Reading substitutions in a minibinder against a NIPSNAP protein

The target is a bacterial NIPSNAP domain-containing protein: MIIVRNCFVAKPGNASKLAAQLKEAAAVSGMGKYRVLTDLTGDFNRVVLEYEAESVGEFEGRMREYATNTKMREKMAGYTDLYVTGSREILQIM

The starting minibinder is: GRARLRRRIRAVAERLSREFKQDSLEALVAQFEVFPGGGHSLGKTDDEIVAAFEAEARRLLRALKRERRAERRARGEPDDDDS

The two are predicted to dock like this:
Amino acid sequence: MIIVRNCFVAKPGNASKLAAQLKEAAAVSGMGKYRVLTDLTGDFNRVVLEYEAESVGEFEGRMREYATNTKMREKMAGYTDLYVTGSREILQIM
Amino acid sequence: GRARLRRRIRAVAERLSREFKQDSLEALVAQFEVFPGGGHSLGKTDDEIVAAFEAEARRLLRALKRERRAERRARGEPDDDDS
Repeated sequence: MIIVRNCFVAKPGNASKLAAQLKEAAAVSGMGKYRVLTDLTGDFNRVVLEYEAESVGEFEGRMREYATNTKMREKMAGYTDLYVTGSREILQIM
Repeated sequence: GRARLRRRIRAVAERLSREFKQDSLEALVAQFEVFPGGGHSLGKTDDEIVAAFEAEARRLLRALKRERRAERRARGEPDDDDS
């Protein structure tokens, strides 16, 4: 079981829009349980999309599905314009 | 620029997918689209970014290969010896 954690630093004024877009995409993706988070305190303009996967292979399959899923890519259209930088961490649940 | 960096990253991803004999190209490209190595690219040279990407991509591919080997063993299937 792994955690995939996608962290974004949204451009000023765009955090809520980015969060909403990620929620819409996640809702139609079939990814199961996910969280979309924004900063309550701490550094401004943070947006996090986090989900569990059973394995690295499941994560790999999801990325391959996104690459070929036109509906998902349409939901994600323009999202790269909403953030300055980002990172992805993949963590093992012990 | 960004286009040149992306081409370098894709070339590395294609090479690694062949080396590991894994159909993982899109997952590797997606790892870069956010940022290779779990951090952002600000303040890094293109060479540093490519090296960090390759290092993280190899870790991901080794983990994937290990999982697939364990799944084959759990099914009682012989290991396919690939490298």

Every structure and binding outcome here comes from computation rather than experiment.

Binder Ala30, in helix 2, rests against target Met63. What is your call on p.Ala30Asp: keep, cut or indifferent? Indifferent; predicted binding is flat. The binder shifts, leaving Asp30 grazing target Ala67, and new contacts elsewhere may compensate. The starting design remains the parent sequence, the best so far, on which each candidate is built.

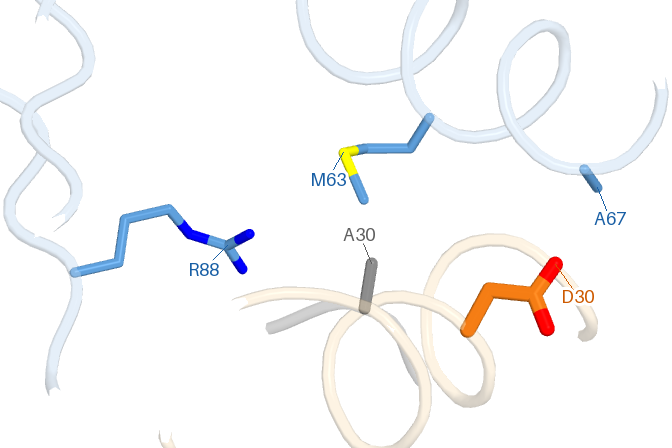
Substitution p.Ala30Asp, with the old side chain gray, the new one orange, and target Met63, Ala67 and Arg88 blue. Here and below, any dashes link polar atoms that lie close in one sampled model; the text goes by what most predictions agree on, which may be fewer bonds.

Ser41, in a binder loop, only brushes target Thr85. Is the p.Ser41Asp candidate a weaker or stronger partner? Stronger, by prediction. Asp41 hydrogen-bonds to Thr85, and the binder resettles with its His40 against target Thr80 and Tyr83. The carboxylate, a good acceptor, probably ties the loop to this target strand. Asp41 is carried forward.

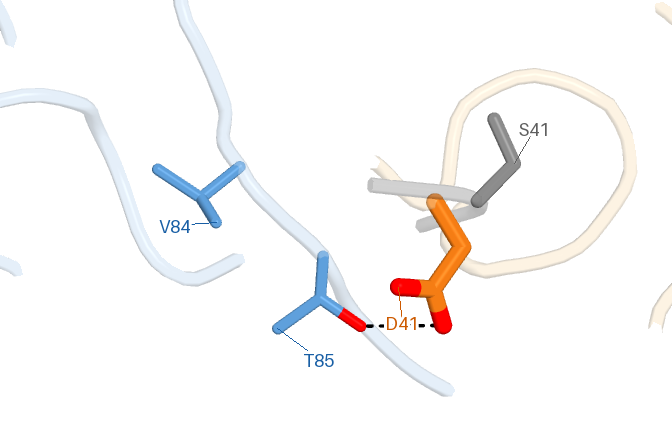
Substitution p.Ser41Asp beside target Val84 and Thr85, with the old binder laid onto the new pose.

Binder Gln31 lies against target Met63 and Arg88, while binder Gly37 skims target Tyr83, Gly86 and Ser87. How would p.Gln31Met with p.Gly37Pro change engagement? They strengthen modelled engagement. Met31 adds contact with target Phe59 and a backbone hydrogen bond to Arg88. Pro37 nestles against target Asn6, Phe8, Gly86 and Ser87, bonding backbone to backbone with Gly86. Binder Glu56 also gains a salt bridge to target Arg88. Added nonpolar contact at either position could be responsible, and both substitutions join the parent sequence.

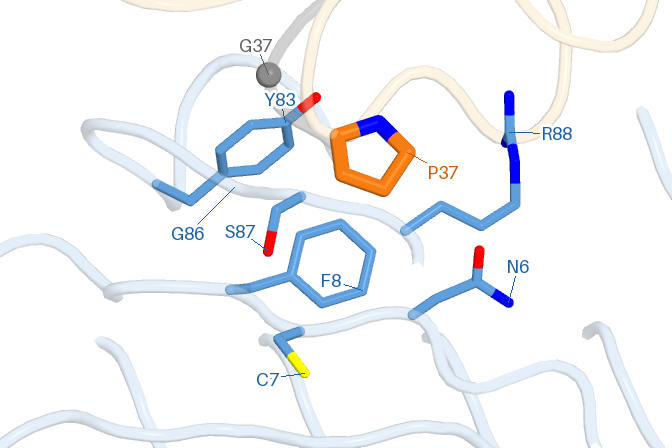
Substitution p.Gly37Pro among target Asn6, Phe8, Gly86 and Ser87.

Binder Ala27 touches target Glu60. Binder Glu67, in helix 3, lies along target Ser55 and Val56 and hydrogen-bonds to the backbone of Val56 and Gly57. What's the verdict on p.Ala27Asn with p.Glu67Thr? Unfavourable, with much weaker predicted binding. Asn27 reaches target Glu60 and Arg64, but Thr67 makes no lasting contact, and binder Asp23 loses its backbone bond to target Arg64. Threonine is probably too short to replace glutamate, though either substitution could be at fault.

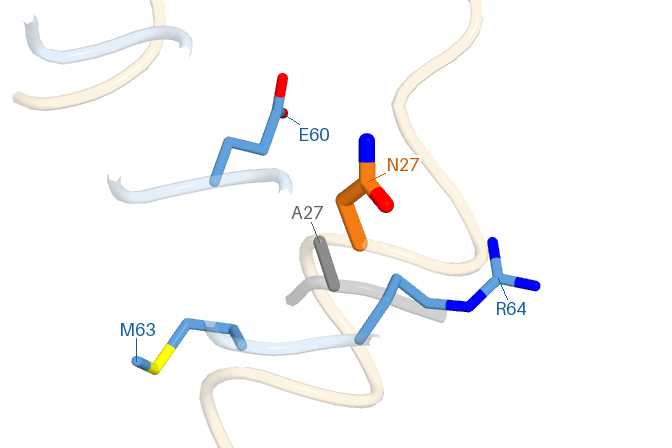
Substitution p.Ala27Asn near target Glu60, Met63 and Arg64.

Binder Pro37 sits against target Asn6, Phe8, Gly86 and Ser87. Keep, cut or indifferent for p.Pro37Gly? Indifferent; computed binding holds level, and Pro37 stays. Glycine's backbone bonds to target Tyr79 and Tyr83 instead. Since proline is dispensable, Met31 likely supplied the earlier joint gain.

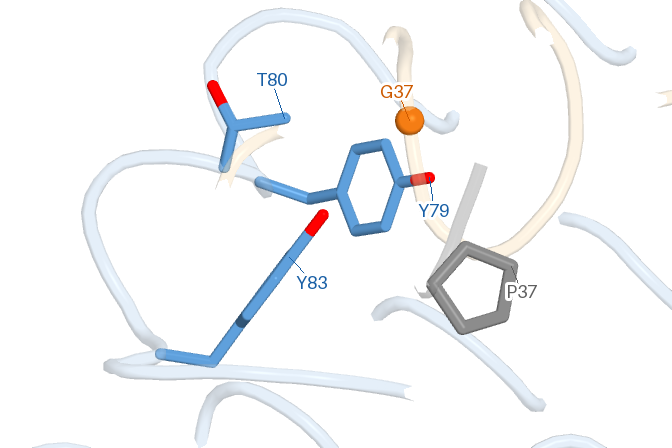
Substitution p.Pro37Gly near target Tyr79, Thr80 and Tyr83, with the old binder overlaid on the new pose.

Binder Leu42 leans on target Val84, and their backbones share a hydrogen bond. Does p.Leu42Pro make a weaker or stronger partner? Neither, the prediction suggests, so Leu42 stays. Proline, which has no amide hydrogen, loses the bond and hardly meets Val84, while binder His40 loses its bond to target Thr80. These bonds seem to contribute little.

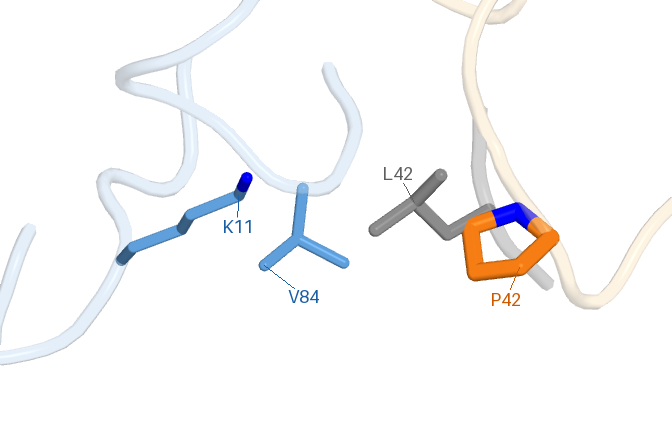
Substitution p.Leu42Pro beside target Lys11 and Val84.

Binder Asp41 touches and hydrogen-bonds to target Thr85. How would p.Asp41Thr change engagement? It weakens predicted engagement. Thr41 only grazes target Thr85 and Gly86, and binder His40 again loses its bond to target Thr80. Like serine, threonine offers a short, neutral hydroxyl, apparently a poor stand-in for the carboxylate.

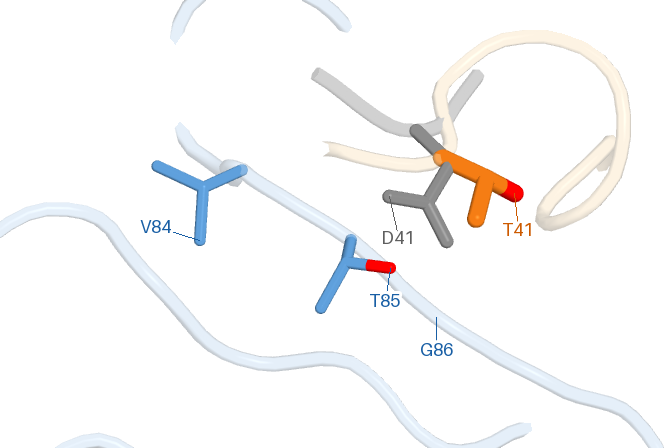
Substitution p.Asp41Thr beside target Val84, Thr85 and Gly86.

Binder Leu42 pairs with target Val84, and binder Glu56, in helix 3, forms a salt bridge with target Arg88. What's the verdict on p.Leu42Ile with p.Glu56Trp? Unfavourable; modelled binding weakens. Ile42 touches Val84 without the backbone bond. Trp56 covers target Arg88 and Ile90 and bonds to the arginine's backbone, while binder Met31 and Phe35 alter their contacts with that arginine. Losing the charge pair is a plausible cause, but the two effects are not separated.

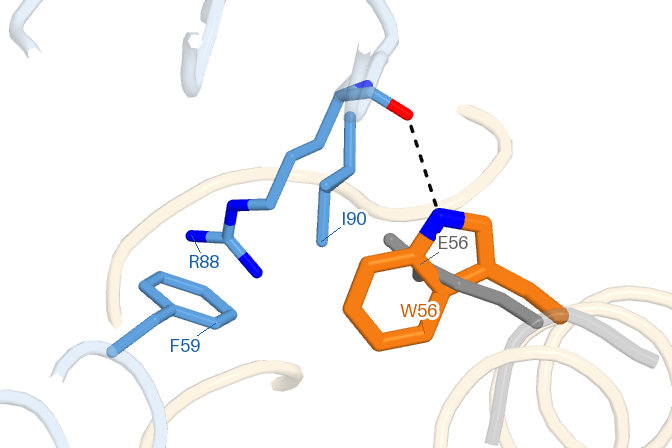
Substitution p.Glu56Trp near target Phe59, Arg88 and Ile90.

Binder Pro37 still meets target Asn6, Phe8, Gly86 and Ser87. What is your call on p.Pro37His? Keep; predicted binding improves, and His37 enters the parent sequence. Its backbone bonds to target Tyr79 and Tyr83, as glycine's does, but it also rests on Thr80. That extra contact may be what sets histidine apart.

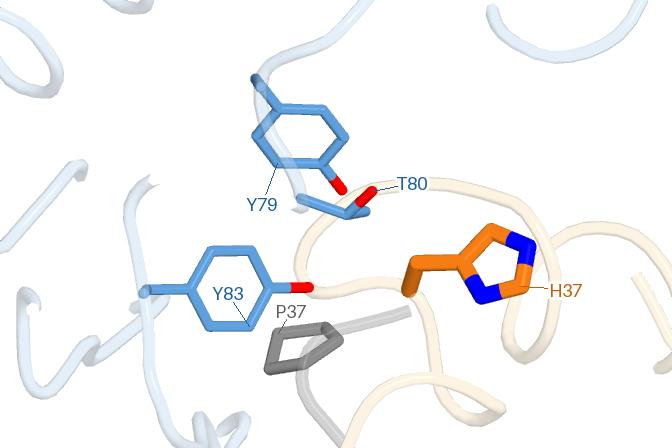
Substitution p.Pro37His near target Tyr79, Thr80 and Tyr83, with the old binder overlaid on the new pose.

Binder Met31 fits against target Phe59, Met63 and Arg88. Is the p.Met31Gln candidate a weaker or stronger partner? Far weaker, by prediction. Glutamine keeps those neighbours and hydrogen-bonds to Arg88, while binder His37 leaves target Thr80. This largely greasy patch probably suits methionine better than an amide, which is costly to pull out of water.

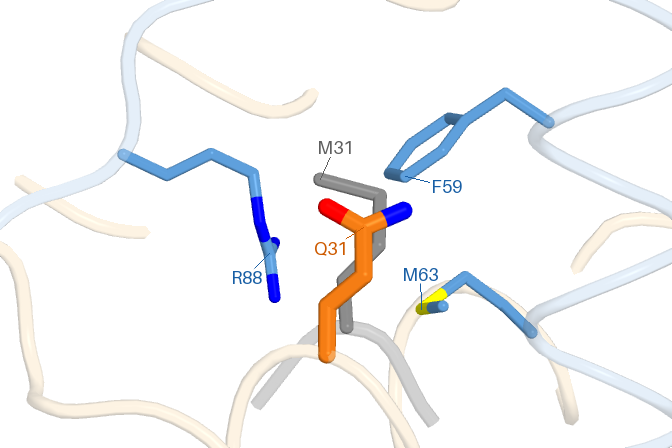
Substitution p.Met31Gln among target Phe59, Met63 and Arg88.

Binder Phe32, in helix 2, has no persistent contact with the target. How would p.Phe32Arg change engagement? It leaves computed engagement about the same, and Phe32 stays. Arginine also stays clear of the target, which may explain the tolerance, although nearby loop contacts reshuffle.

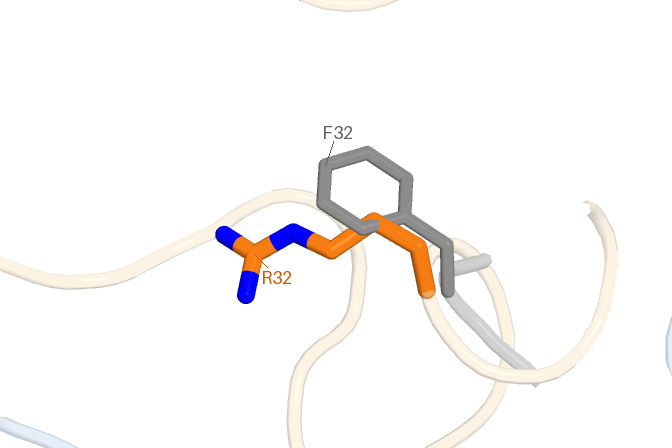
Substitution p.Phe32Arg, with no target residue close enough to draw.

Binder Leu64, in helix 3, presses on target Val56. What's the verdict on p.Leu64Trp? Strongly unfavourable for predicted binding. Tryptophan spreads across target Val56, Gly57 and Glu60, but binder Leu60 leaves that valine and binder Arg68 loses its salt bridge to target Glu60. The large ring seems to disrupt its neighbours' fit.

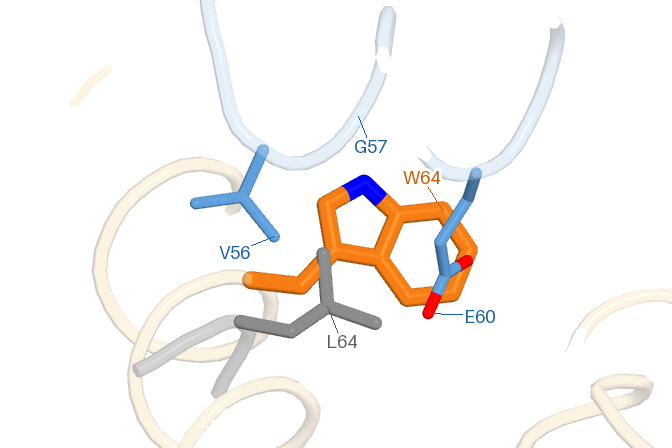
Substitution p.Leu64Trp against target Val56, Gly57 and Glu60.

Phe35, in the binder's loop, sits among target Asn6, Leu22, Met31, Leu49, Met72, Met76 and Tyr79, with its backbone bonded to Arg88. Keep, cut or indifferent for p.Phe35Thr? Cut; modelled binding worsens greatly. The binder shifts, and Thr35 makes only a hydrogen bond to target Arg88. A small polar side chain presumably cannot fill this hydrophobic pocket.

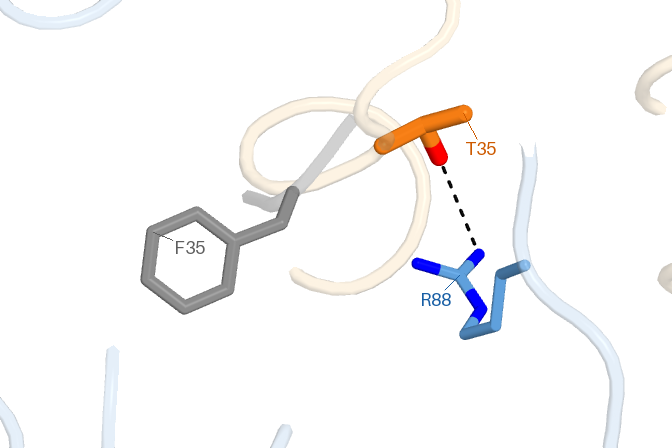
Substitution p.Phe35Thr beside target Arg88, with the old binder overlaid on the new pose.

Binder Ala30 contacts target Met63. Does p.Ala30Phe make a weaker or stronger partner? Much weaker, the prediction says. The ring reaches target Met63, Tyr66, Ala67, Met72 and Arg73, yet binder Val34 loses target Tyr66, and binder Phe35 and His37 lose contacts with target Tyr79. Since the smaller aspartate is tolerated in the starting design, bulk that displaces the loop is the likely problem.

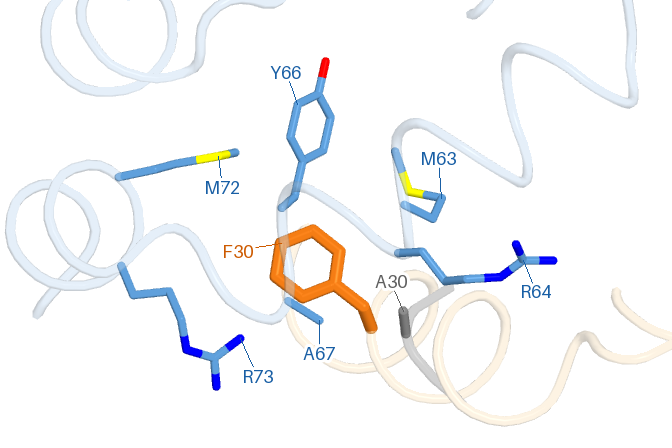
Substitution p.Ala30Phe among target Met63, Tyr66, Ala67, Met72 and Arg73.

Binder Leu60, in helix 3, lies on target Val56 and Phe59. How would p.Leu60Tyr change engagement? Predicted engagement is essentially unchanged, so Leu60 stays. Tyrosine keeps those contacts and hydrogen-bonds to target Glu60. Contacts lost at binder Met31 and His37 may offset the gains.

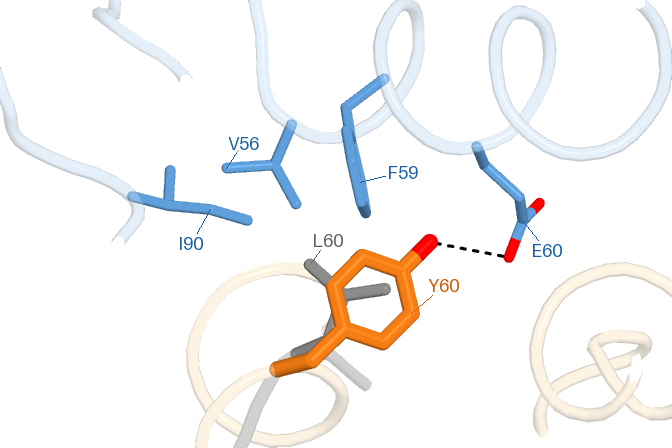
Substitution p.Leu60Tyr near target Val56, Phe59, Glu60 and Ile90.

Binder Glu56 pairs its charge with target Arg88. What's the verdict on p.Glu56Asn? Unfavourable, with far weaker computed binding. The shorter, neutral asparagine falls out of contact, binder Met31 no longer leans on target Arg88, and binder His37 loses contacts too. The salt bridge probably steadies the surrounding interface, and a new one between binder Asp23 and target Arg64 does not make up for it.

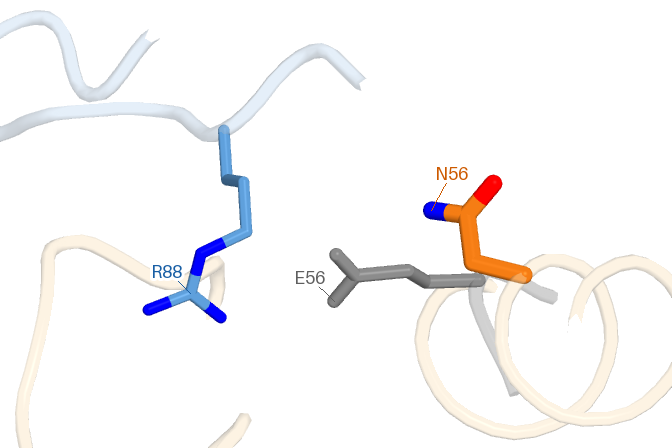
Substitution p.Glu56Asn beside target Arg88.

Binder Pro36 rests on target Asn6, Phe8, Gly86 and Ser87. What is your call on p.Pro36Gly? Cut; predicted binding worsens. Glycine trades that packing for backbone bonds to target Tyr79 and Tyr83, and binder Phe35 loses its bond to target Arg88. Proline's ring likely supplies both contact surface and loop stiffness.

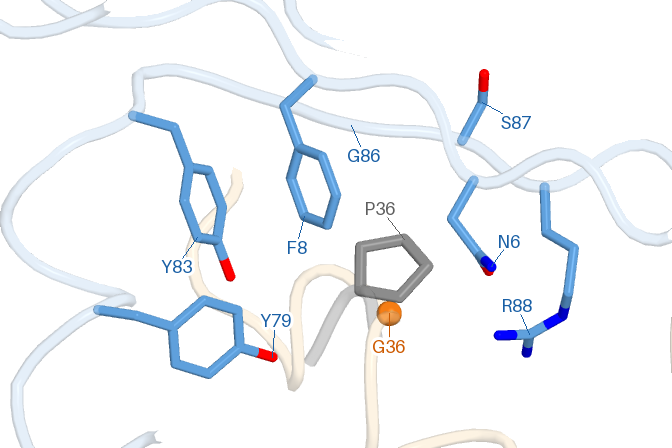
Substitution p.Pro36Gly near target Asn6, Phe8, Tyr79, Tyr83 and Gly86.

Binder Asp41 bonds to target Thr85, and binder Leu42 to target Val84. Does p.Asp41Leu with p.Leu42Val make a weaker or stronger partner? Weaker, as modelled. Leu41 merely skims the target strand, Val42 touches Val84 without the backbone bond, and binder His40 loses its bonds to target Thr80 and Tyr83. The earlier single substitutions point toward the loss of Asp41, though Val42 may contribute.

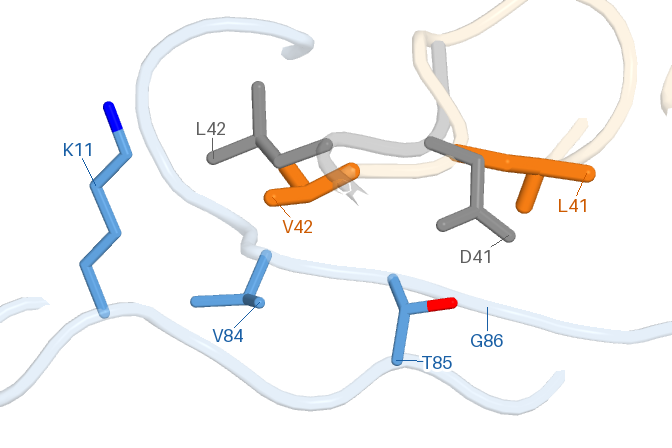
Substitutions p.Asp41Leu and p.Leu42Val beside target Lys11, Val84, Thr85 and Gly86.

The best design overall differs from the start by p.Gln31Met, p.Gly37His and p.Ser41Asp, and is predicted to bind far better, with a confidently modelled interface: GRARLRRRIRAVAERLSREFKQDSLEALVAMFEVFPHGGHDLGKTDDEIVAAFEAEARRLLRALKRERRAERRARGEPDDDDS

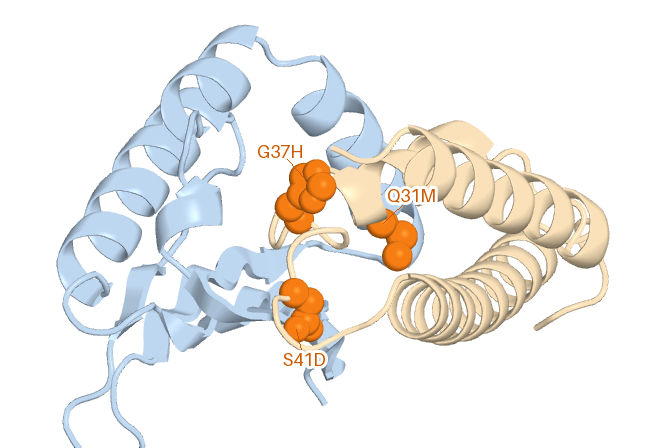
The final complex, with the target pale blue, the binder pale orange, and side chains that differ from the start as orange spheres.

The predictions favour a binder with hydrophobic anchors: a large aromatic side chain at position 35 for the target's pocket, and methionine at 31 against target Phe59 and Met63. Around these they favour acidic side chains, with binder Glu56 facing target Arg88, binder Asp41 facing target Thr85 and, less certainly, binder Glu67 meeting the backbone of target Val56 and Gly57. The binder's loop does best with proline at 36 and histidine at 37.

Binder positions 32, 42 and 60 each tolerate the single substitution tried there. The changes to avoid are polar replacements for the anchors, neutral replacements for those acids, and bulky rings at binder positions 30 and 64, where wider local contact comes with much weaker predicted binding.